The surface this binder covers is a mostly helical patch on an N-acetyltransferase from Eubacteriales, where proline, leucine and isoleucine side chains lie among polar and charged neighbors. The binder is a helical minibinder of 65 residues. Every structure and binding outcome here comes from prediction rather than experiment.

Target sequence: MKMRKNRPTADGGNTMKIQTARLLLRDYRPEDLDAYFGLHSQAQVWEQSQEKAISQKGEASKLLGELISHQISSDVGYRVLCLKDGTYIGEAGILQVEKDCSRCRLGCNLLPEYWGEGYAAEITQALLHLAFAMLKLERAEAYALSDNARACRAMEKAGLMKEGVLRHYHREGKNFRDVCLYATIRQDWKE

Starting binder: MEKKFETLDDLHEYLKDERDYLRERGDEAGLRRAFKEAVDYGKENFGEKVDFFEIVERLYDLLLA

In silico complex, binder last:
Amino acid sequence: MKMRKNRPTADGGNTMKIQTARLLLRDYRPEDLDAYFGLHSQAQVWEQSQEKAISQKGEASKLLGELISHQISSDVGYRVLCLKDGTYIGEAGILQVEKDCSRCRLGCNLLPEYWGEGYAAEITQALLHLAFAMLKLERAEAYALSDNARACRAMEKAGLMKEGVLRHYHREGKNFRDVCLYATIRQDWKE
Amino acid sequence: MEKKFETLDDLHEYLKDERDYLRERGDEAGLRRAFKEAVDYGKENFGEKVDFFEIVERLYDLLLA
């Protein structure tokens, strides 16, 4: 696994580049708007998520613009997850860093055609390397709705431990949904 | 950002000059600050006339060059 930090690529604009055996995690670009909207408007992806699908391309362009403007100065936020040949398959990243408590939150969203290939677990392991080896954090967390078996399984395969079920943690209209908390700490992490 | 720009083209030309200056000096942190400040300025001052994503796209092209 190769890690690169905040430096220009051959195309002059990408500063993050994380590689695994099959995957590349790179900065978003304006040209990714259609792929971004495709992922974020796909109801199947967001049905078992704490976040909601987007229905308007204008909303997607606004969100992507904010993401791009922020990513150049921060390691935090979703990045493009693609195959080595450049095929967009989704996004992943470190979503939050609580520096005073030395912990972060991880995230991953894949297009449905790339589910079941072990990609989520593979990129999560790379994000753990970023969190522990590069950012020197003590704890990495991930959250999933309790009925999202695919996400829960991926976190377990990546080496995170289920620490609990947070009952009624997520509100969805008049209903409340349970959230599973997965985490690992620096001392348990195997490079 | 204390400078005033009448158009996105003027802002773009300013950022291009700043990019070249900062890259020659190896000031990556300065470049990131200049880009962020330019995007924020464009949003605040041109947002009623130009879509925010277009502002980001135009200024981001400088990083690709």

At the start, the binder's helix 3 lays Phe52, Phe53, Val56, Glu57, Tyr60 and Leu63 across the patch, from target Pro30 to target Ile72. Its helix 2 adds Arg32, Phe35 and Lys43. All substitutions are in the binder, and each candidate is made from the running best and compared with it.

Q: Binder Leu64, near the end of helix 3, has no steady target contact. What does Leu64Tyr do?

A: Predicted binding is improved, and this becomes the running best. The tyrosine rests against target Ile72, and binder Arg32 gains contact with target Asn14. In this setting, the longer side chain probably helps by reaching a nonpolar surface that leucine misses.

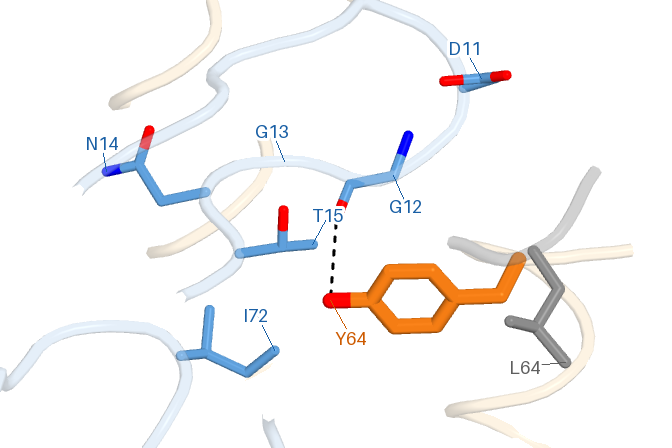
Leu64Tyr, with the old side chain gray, the new one orange, and target Asp11 through Thr15 and Ile72 blue. The close-ups each come from a single predicted structure, whose polar contacts are dashed; the text counts only contacts that most of the models share.

Q: Binder Arg23 in helix 1 touches target Ala10, binder Arg32 hydrogen-bonds to target Asn14 and touches target Ile72, and binder Lys43 forms a salt bridge with target Glu66. How does Arg23Phe + Arg32Gln + Lys43His fare?

A: It underperforms in silico by a wide margin, and the binder cannot be placed reliably. Losing positive side chains that make polar contacts may be responsible, but their effects are not separated here.

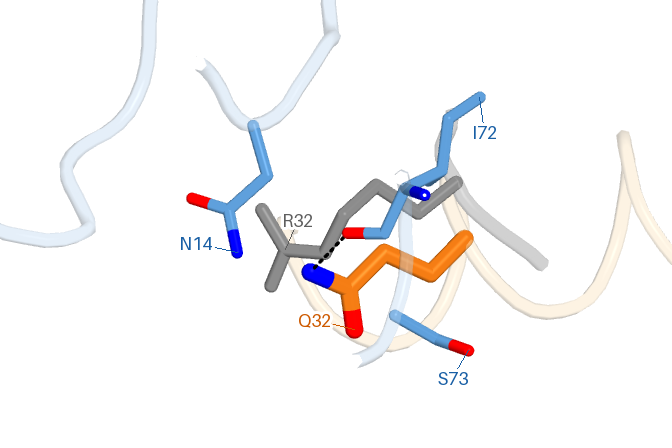
Arg32Gln beside target Asn14, Ile72 and Ser73.

Q: What about Phe35Gln, in helix 2, where the ring lies against target Ile72?

A: Predicted binding is reduced, and the binder's position becomes uncertain. A polar amide is probably a poor replacement for a ring covering an isoleucine.

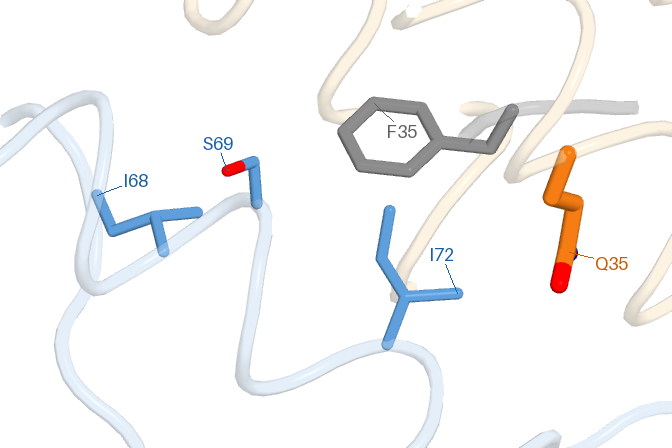
Phe35Gln near target Ile68, Ser69 and Ile72.

Q: The next binder residue, Lys36, only grazes target Ser69. What follows from Lys36Gln?

A: The substitution is computed to be unfavorable, with no dependable arrangement of the complex. Lysine's charge or length may matter, although so faint a contact does not explain the loss.

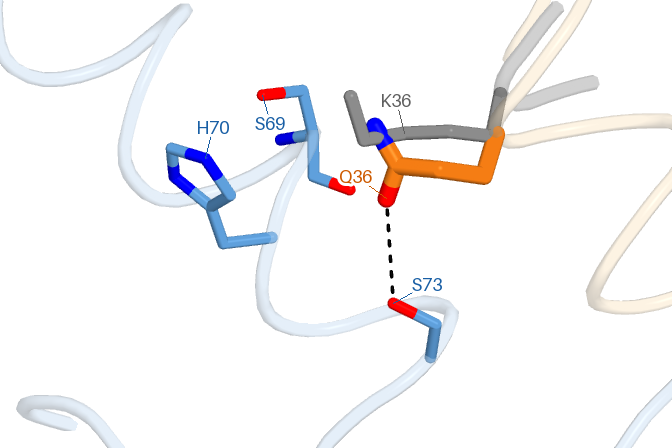
Lys36Gln with target Ser69, His70 and Ser73.

Q: Binder Phe53 nestles among target Pro30, Leu33, Ser61 and Leu64. Binder Arg32 meets target Asn14 and Ile72, while binder Leu63 brushes target Gly12. What happens with Arg32Asn + Phe53Tyr + Leu63Ala?

A: This candidate underperforms in silico, and its contacts cannot be read with confidence. Asparagine may lack arginine's reach, or the added hydroxyl may sit badly in a largely nonpolar pocket.

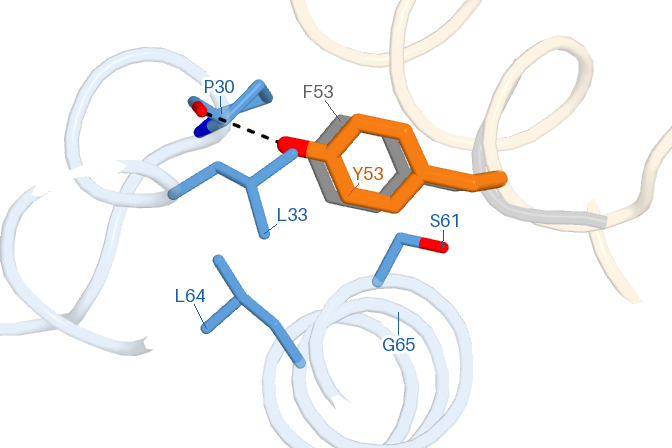
Phe53Tyr among target Pro30, Leu33, Ser61 and Leu64.

Q: Lys36Tyr puts a ring where the helix 2 lysine skims target Ser69. Which way does the prediction move?

A: Predicted binding is reduced, and no clear docking emerges. Both an amide and an aromatic ring now trail lysine, which suggests a role for its charge or flexibility.

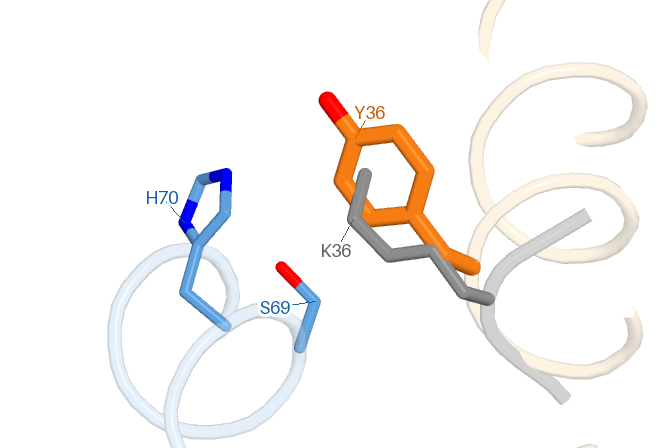
Lys36Tyr next to target Ser69 and His70.

Q: Binder Lys43 pairs with target Glu66, and binder Glu57 leans on target Pro30 from helix 3. What comes of Lys43Arg + Glu57Tyr?

A: The pair is computed to be unfavorable, leaving the binding geometry unresolved. Arginine keeps the charge and tyrosine often stacks well on proline, so bulk or shape may be the difficulty, at either position.

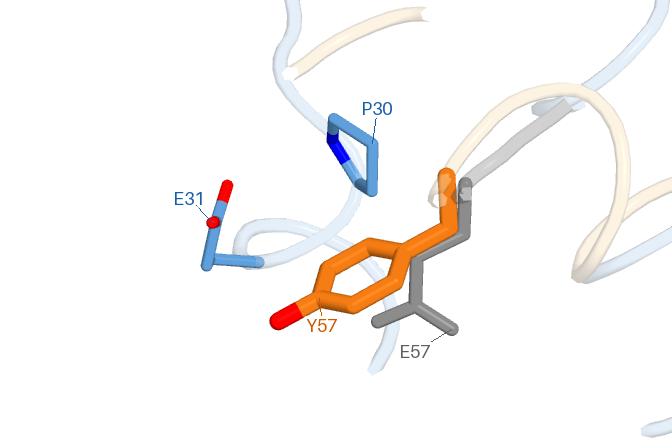
Glu57Tyr beside target Pro30 and Glu31.

Q: Arg32Tyr + Phe53Gln replaces the arginine that hydrogen-bonds to target Asn14 and the ring beside target Leu33 and Leu64. What is the result?

A: Predicted binding is greatly reduced, and the model gives no trustworthy complex. Plausibly glutamine fills the nonpolar pocket poorly while tyrosine fails to reproduce arginine's hydrogen bonding.

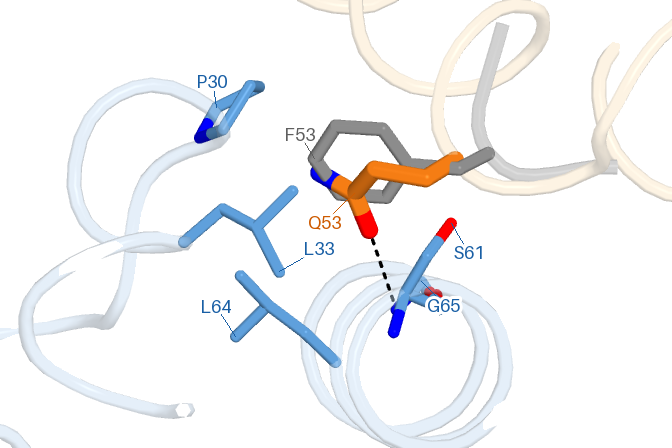
Phe53Gln with target Pro30, Leu33, Ser61 and Leu64.

Q: What does Lys43His do on its own, at the salt bridge from helix 2 to target Glu66?

A: It underperforms in silico, with the binder's placement in doubt. Histidine is shorter and mostly uncharged at neutral pH, so it probably cannot maintain that ion pair.

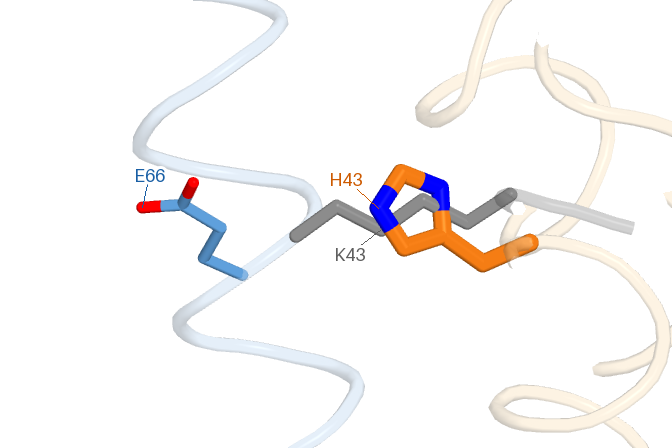
Lys43His and target Glu66.

Q: Along helix 3, binder Phe52 covers target Gly65 and Glu66, binder Phe53 occupies the pocket by target Leu33, and binder Tyr64 meets target Ile72. How does Phe52Ser + Phe53Trp + Tyr64Lys compare?

A: It is computed to be strongly unfavorable, and no reliable interface is found. Two contacting rings are gone and tryptophan may crowd the pocket, any of which could contribute.

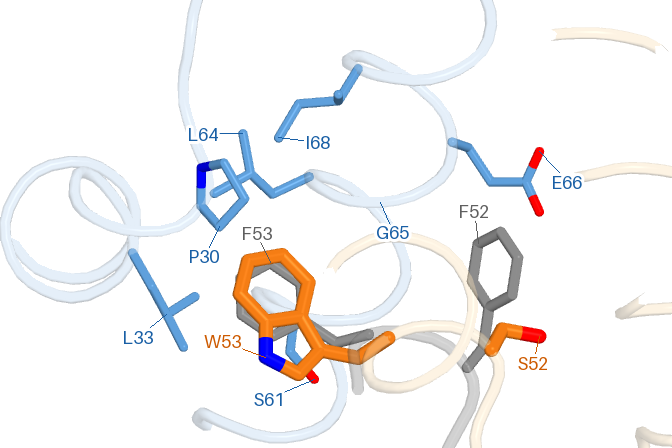
Phe52Ser + Phe53Trp near target Pro30, Leu33, Gly65 and Glu66.

Q: Phe53Arg + Glu57Ala + Tyr64Arg changes the ring in that same pocket, the glutamate on target Pro30 and the tyrosine on target Ile72. Where does this candidate land?

A: Predicted binding is reduced, with no settled position for the binder. Burying a charge beside leucines is a likely cost, though the other substitutions may share the blame.

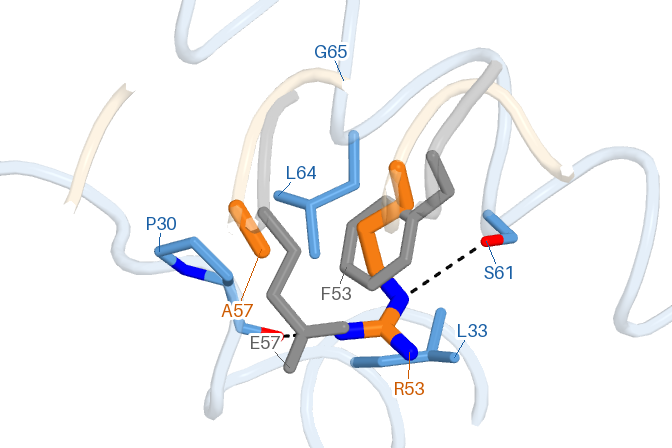
Phe53Arg + Glu57Ala beside target Pro30, Leu33, Ser61 and Leu64.

Q: Binder Tyr60 spans target Arg29, Pro30 and Ile68. Binder Glu57 shares that proline, and binder Arg32 reaches target Asn14 and Ile72. What about Arg32Gln + Glu57Asp + Tyr60His?

A: The candidate underperforms in silico, and its interface is too uncertain to describe. Each replacement is shorter than the original, so together they may fall short of the target surface.

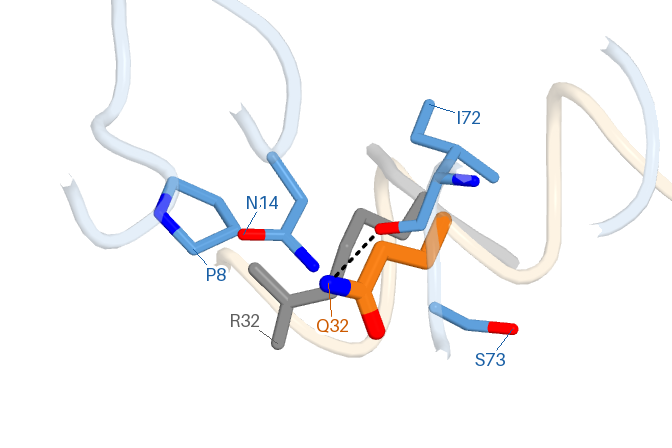
Arg32Gln with target Pro8, Asn14, Ile72 and Ser73.

Q: Neither Lys3, in the binder's opening loop, nor Leu8, in its helix 1, keeps contact with the target. What does Lys3Arg + Leu8Phe do?

A: It outperforms the running best in silico, and both substitutions are carried forward. Neither new residue holds a target contact, so the contacts do not explain the gain. An effect on the binder's own fold is one possibility.

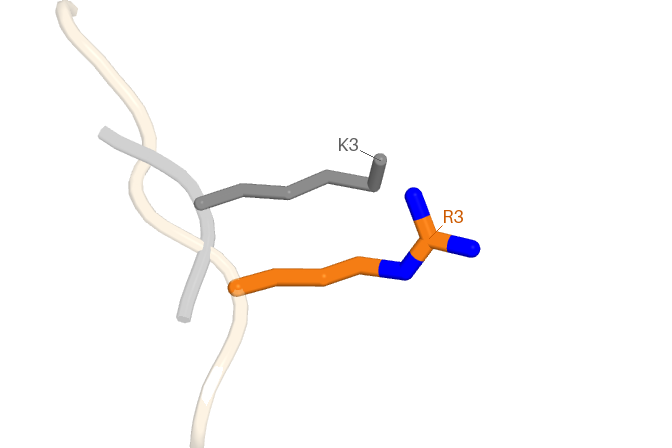
Lys3Arg, with no target residue close enough to draw.

Q: Binder Tyr64 now lies against target Asp11 and Ile72, while the binder's last residue, Ala65, has no lasting target contact. What follows from Tyr64Leu + Ala65Ser?

A: Predicted binding is reduced. Neither replacement engages the target steadily, and the binder shifts. Losing the tyrosine's contacts may be costly in this setting, but the serine could also play a part.

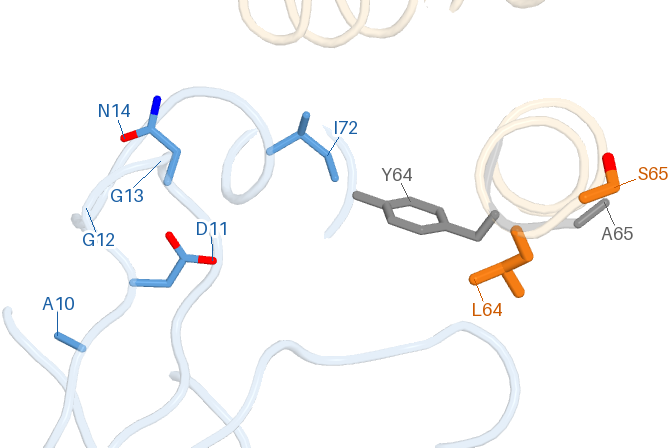
Tyr64Leu + Ala65Ser near target Ala10 through Asn14 and Ile72.

Q: In helix 3, binder Glu57 touches target Pro30, binder Tyr60 covers target Arg29, Pro30 and Ile68, and binder Leu63 just reaches target Ile72. How does Glu57Arg + Tyr60Gly + Leu63Ile fare?

A: It is computed to be highly unfavorable, and the complex loses any definite arrangement. Glycine removes a broadly contacting ring and tends to loosen helices, making it a likely culprit alongside the charge reversal.

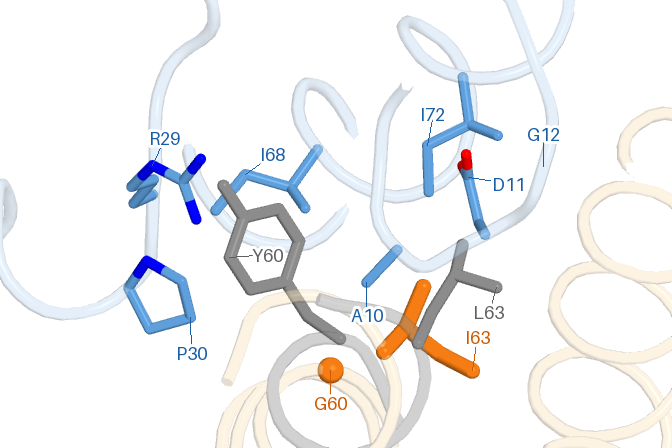
Tyr60Gly + Leu63Ile with target Arg29, Pro30, Ile68 and Ile72.

Q: Val39Gln + Tyr60Val + Leu63Val changes a helix 2 valine that grazes target Ser69, the tyrosine over target Arg29, Pro30 and Ile68, and the leucine skimming target Ile72. What happens?

A: Predicted binding is sharply reduced, without a credible docking. Valine probably cannot cover what the tyrosine covers, and its branching suits helices poorly, although no single substitution is isolated.

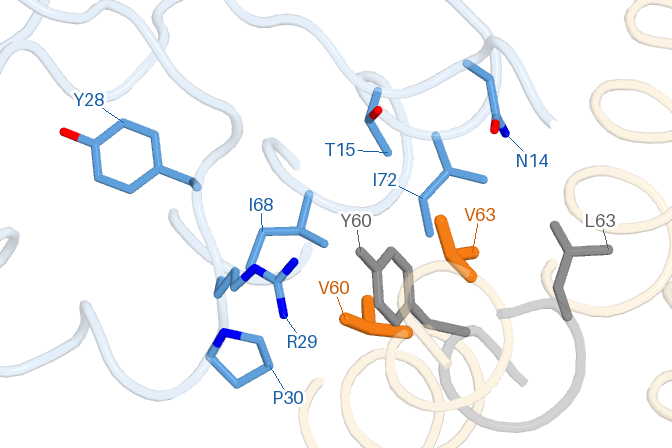
Tyr60Val + Leu63Val beside target Tyr28, Arg29, Pro30, Ile68 and Ile72.

Q: Binder Lys4, in the opening loop, has no stable target contact. Binder Leu63 brushes target Ile72, and binder Tyr64 touches target Asp11 and Ile72. What comes of Lys4Glu + Leu63Phe + Tyr64Leu?

A: Predicted binding is greatly improved, and this candidate becomes the running best. Binder Glu4 and Phe63 make no steady target contact, and binder Leu64 only grazes target Ile72. The binder shifts, however: its Arg32 gains a hydrogen bond to the backbone of target Asn14 and a salt bridge with target Asp27, its Phe35 reaches target Ile68, and its Phe53 leaves target Gly65.

The gain plausibly comes from this reseating. Tyr64Leu also appears in a losing candidate, so the company it keeps seems to matter, and none of the three can be credited alone.

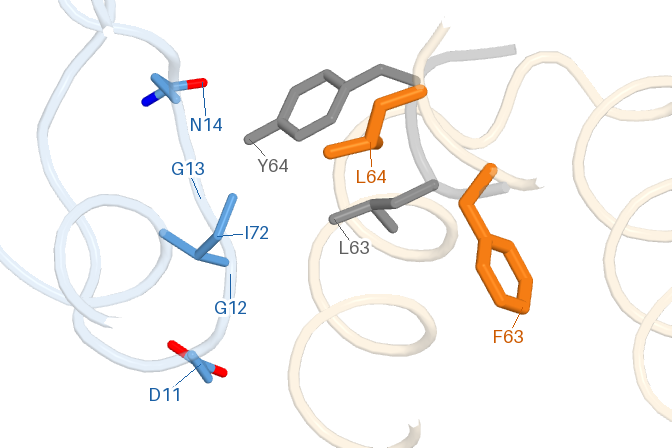
Leu63Phe + Tyr64Leu near target Asp11 through Asn14 and Ile72.

Q: Binder Arg32 now engages target Asn14, Thr15, Asp27 and Ile72, while binder Phe52 lies over target Gly65 and Glu66. What does Arg32Tyr + Phe52Asn do?

A: It underperforms in silico by a large margin. The tyrosine touches target Gly13, Thr15 and Ile72 but makes neither the hydrogen bond nor the salt bridge, and the asparagine finds no steady partner. The binder shifts, its Phe53 regaining target Gly65 and its Lys36 losing target Ile72. The loss probably reflects the missing polar anchor, the missing ring, or both.

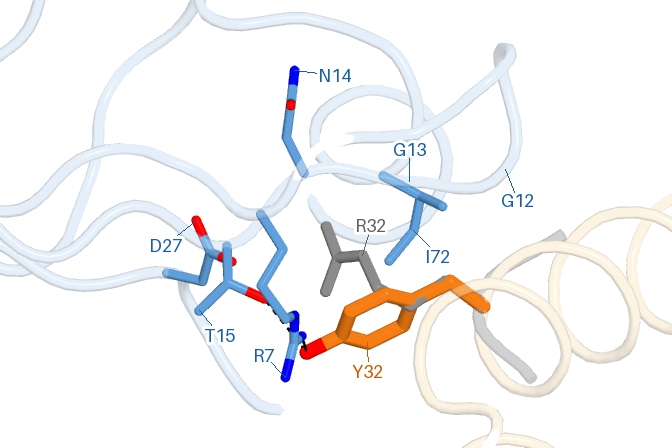
Arg32Tyr among target Gly13, Asn14, Thr15, Asp27 and Ile72.

The best design overall carries Lys3Arg + Lys4Glu + Leu8Phe + Leu63Phe, with binder position 64 back at its original leucine. Its predicted binding is greatly improved over the start, and its interface is modelled with confidence.

Final binder: MEREFETFDDLHEYLKDERDYLRERGDEAGLRRAFKEAVDYGKENFGEKVDFFEIVERLYDLFLA

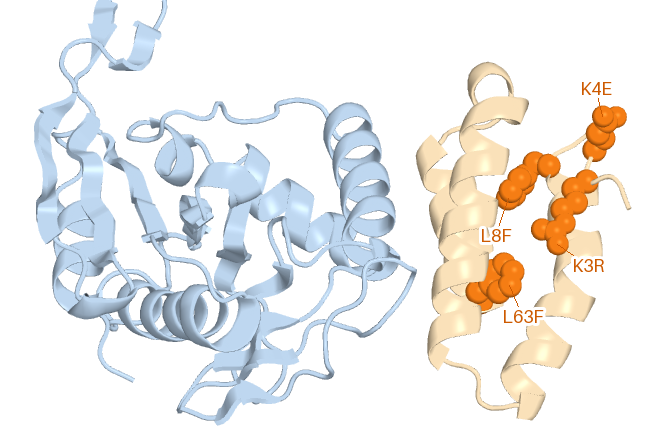
The whole final complex, with the target pale blue, the binder pale orange, and side chains that differ from the start as orange spheres.

Against this target, the predictions favor a largely aromatic and nonpolar face on binder helix 3. There Phe52 lies over target Gly65 and Glu66, while binder Phe53 sits among target Pro30, Leu33, Ser61 and Leu64. Binder Val56, never varied, meets target Gly65 and Ile68, binder Glu57 touches target Pro30, and binder Tyr60 spans target Arg29, Pro30 and Ile68.

On binder helix 2, they favor a long, positive Arg32 that reaches target Asp27 and the backbone of target Asn14, a hydrophobic ring at binder position 35 over target Ile68 and Ile72, and binder Lys36 along target Ser69 and Ile72. Lysine is also preferred to histidine at binder position 43, although its salt bridge is not among the final contacts.

The predictions disfavor candidates that trade the rings at binder positions 35, 52, 53 and 60 for small or polar side chains, or that replace binder Arg32, though most of this evidence comes from combined substitutions. They favor keeping that core intact and varying residues outside it, where all four retained substitutions lie.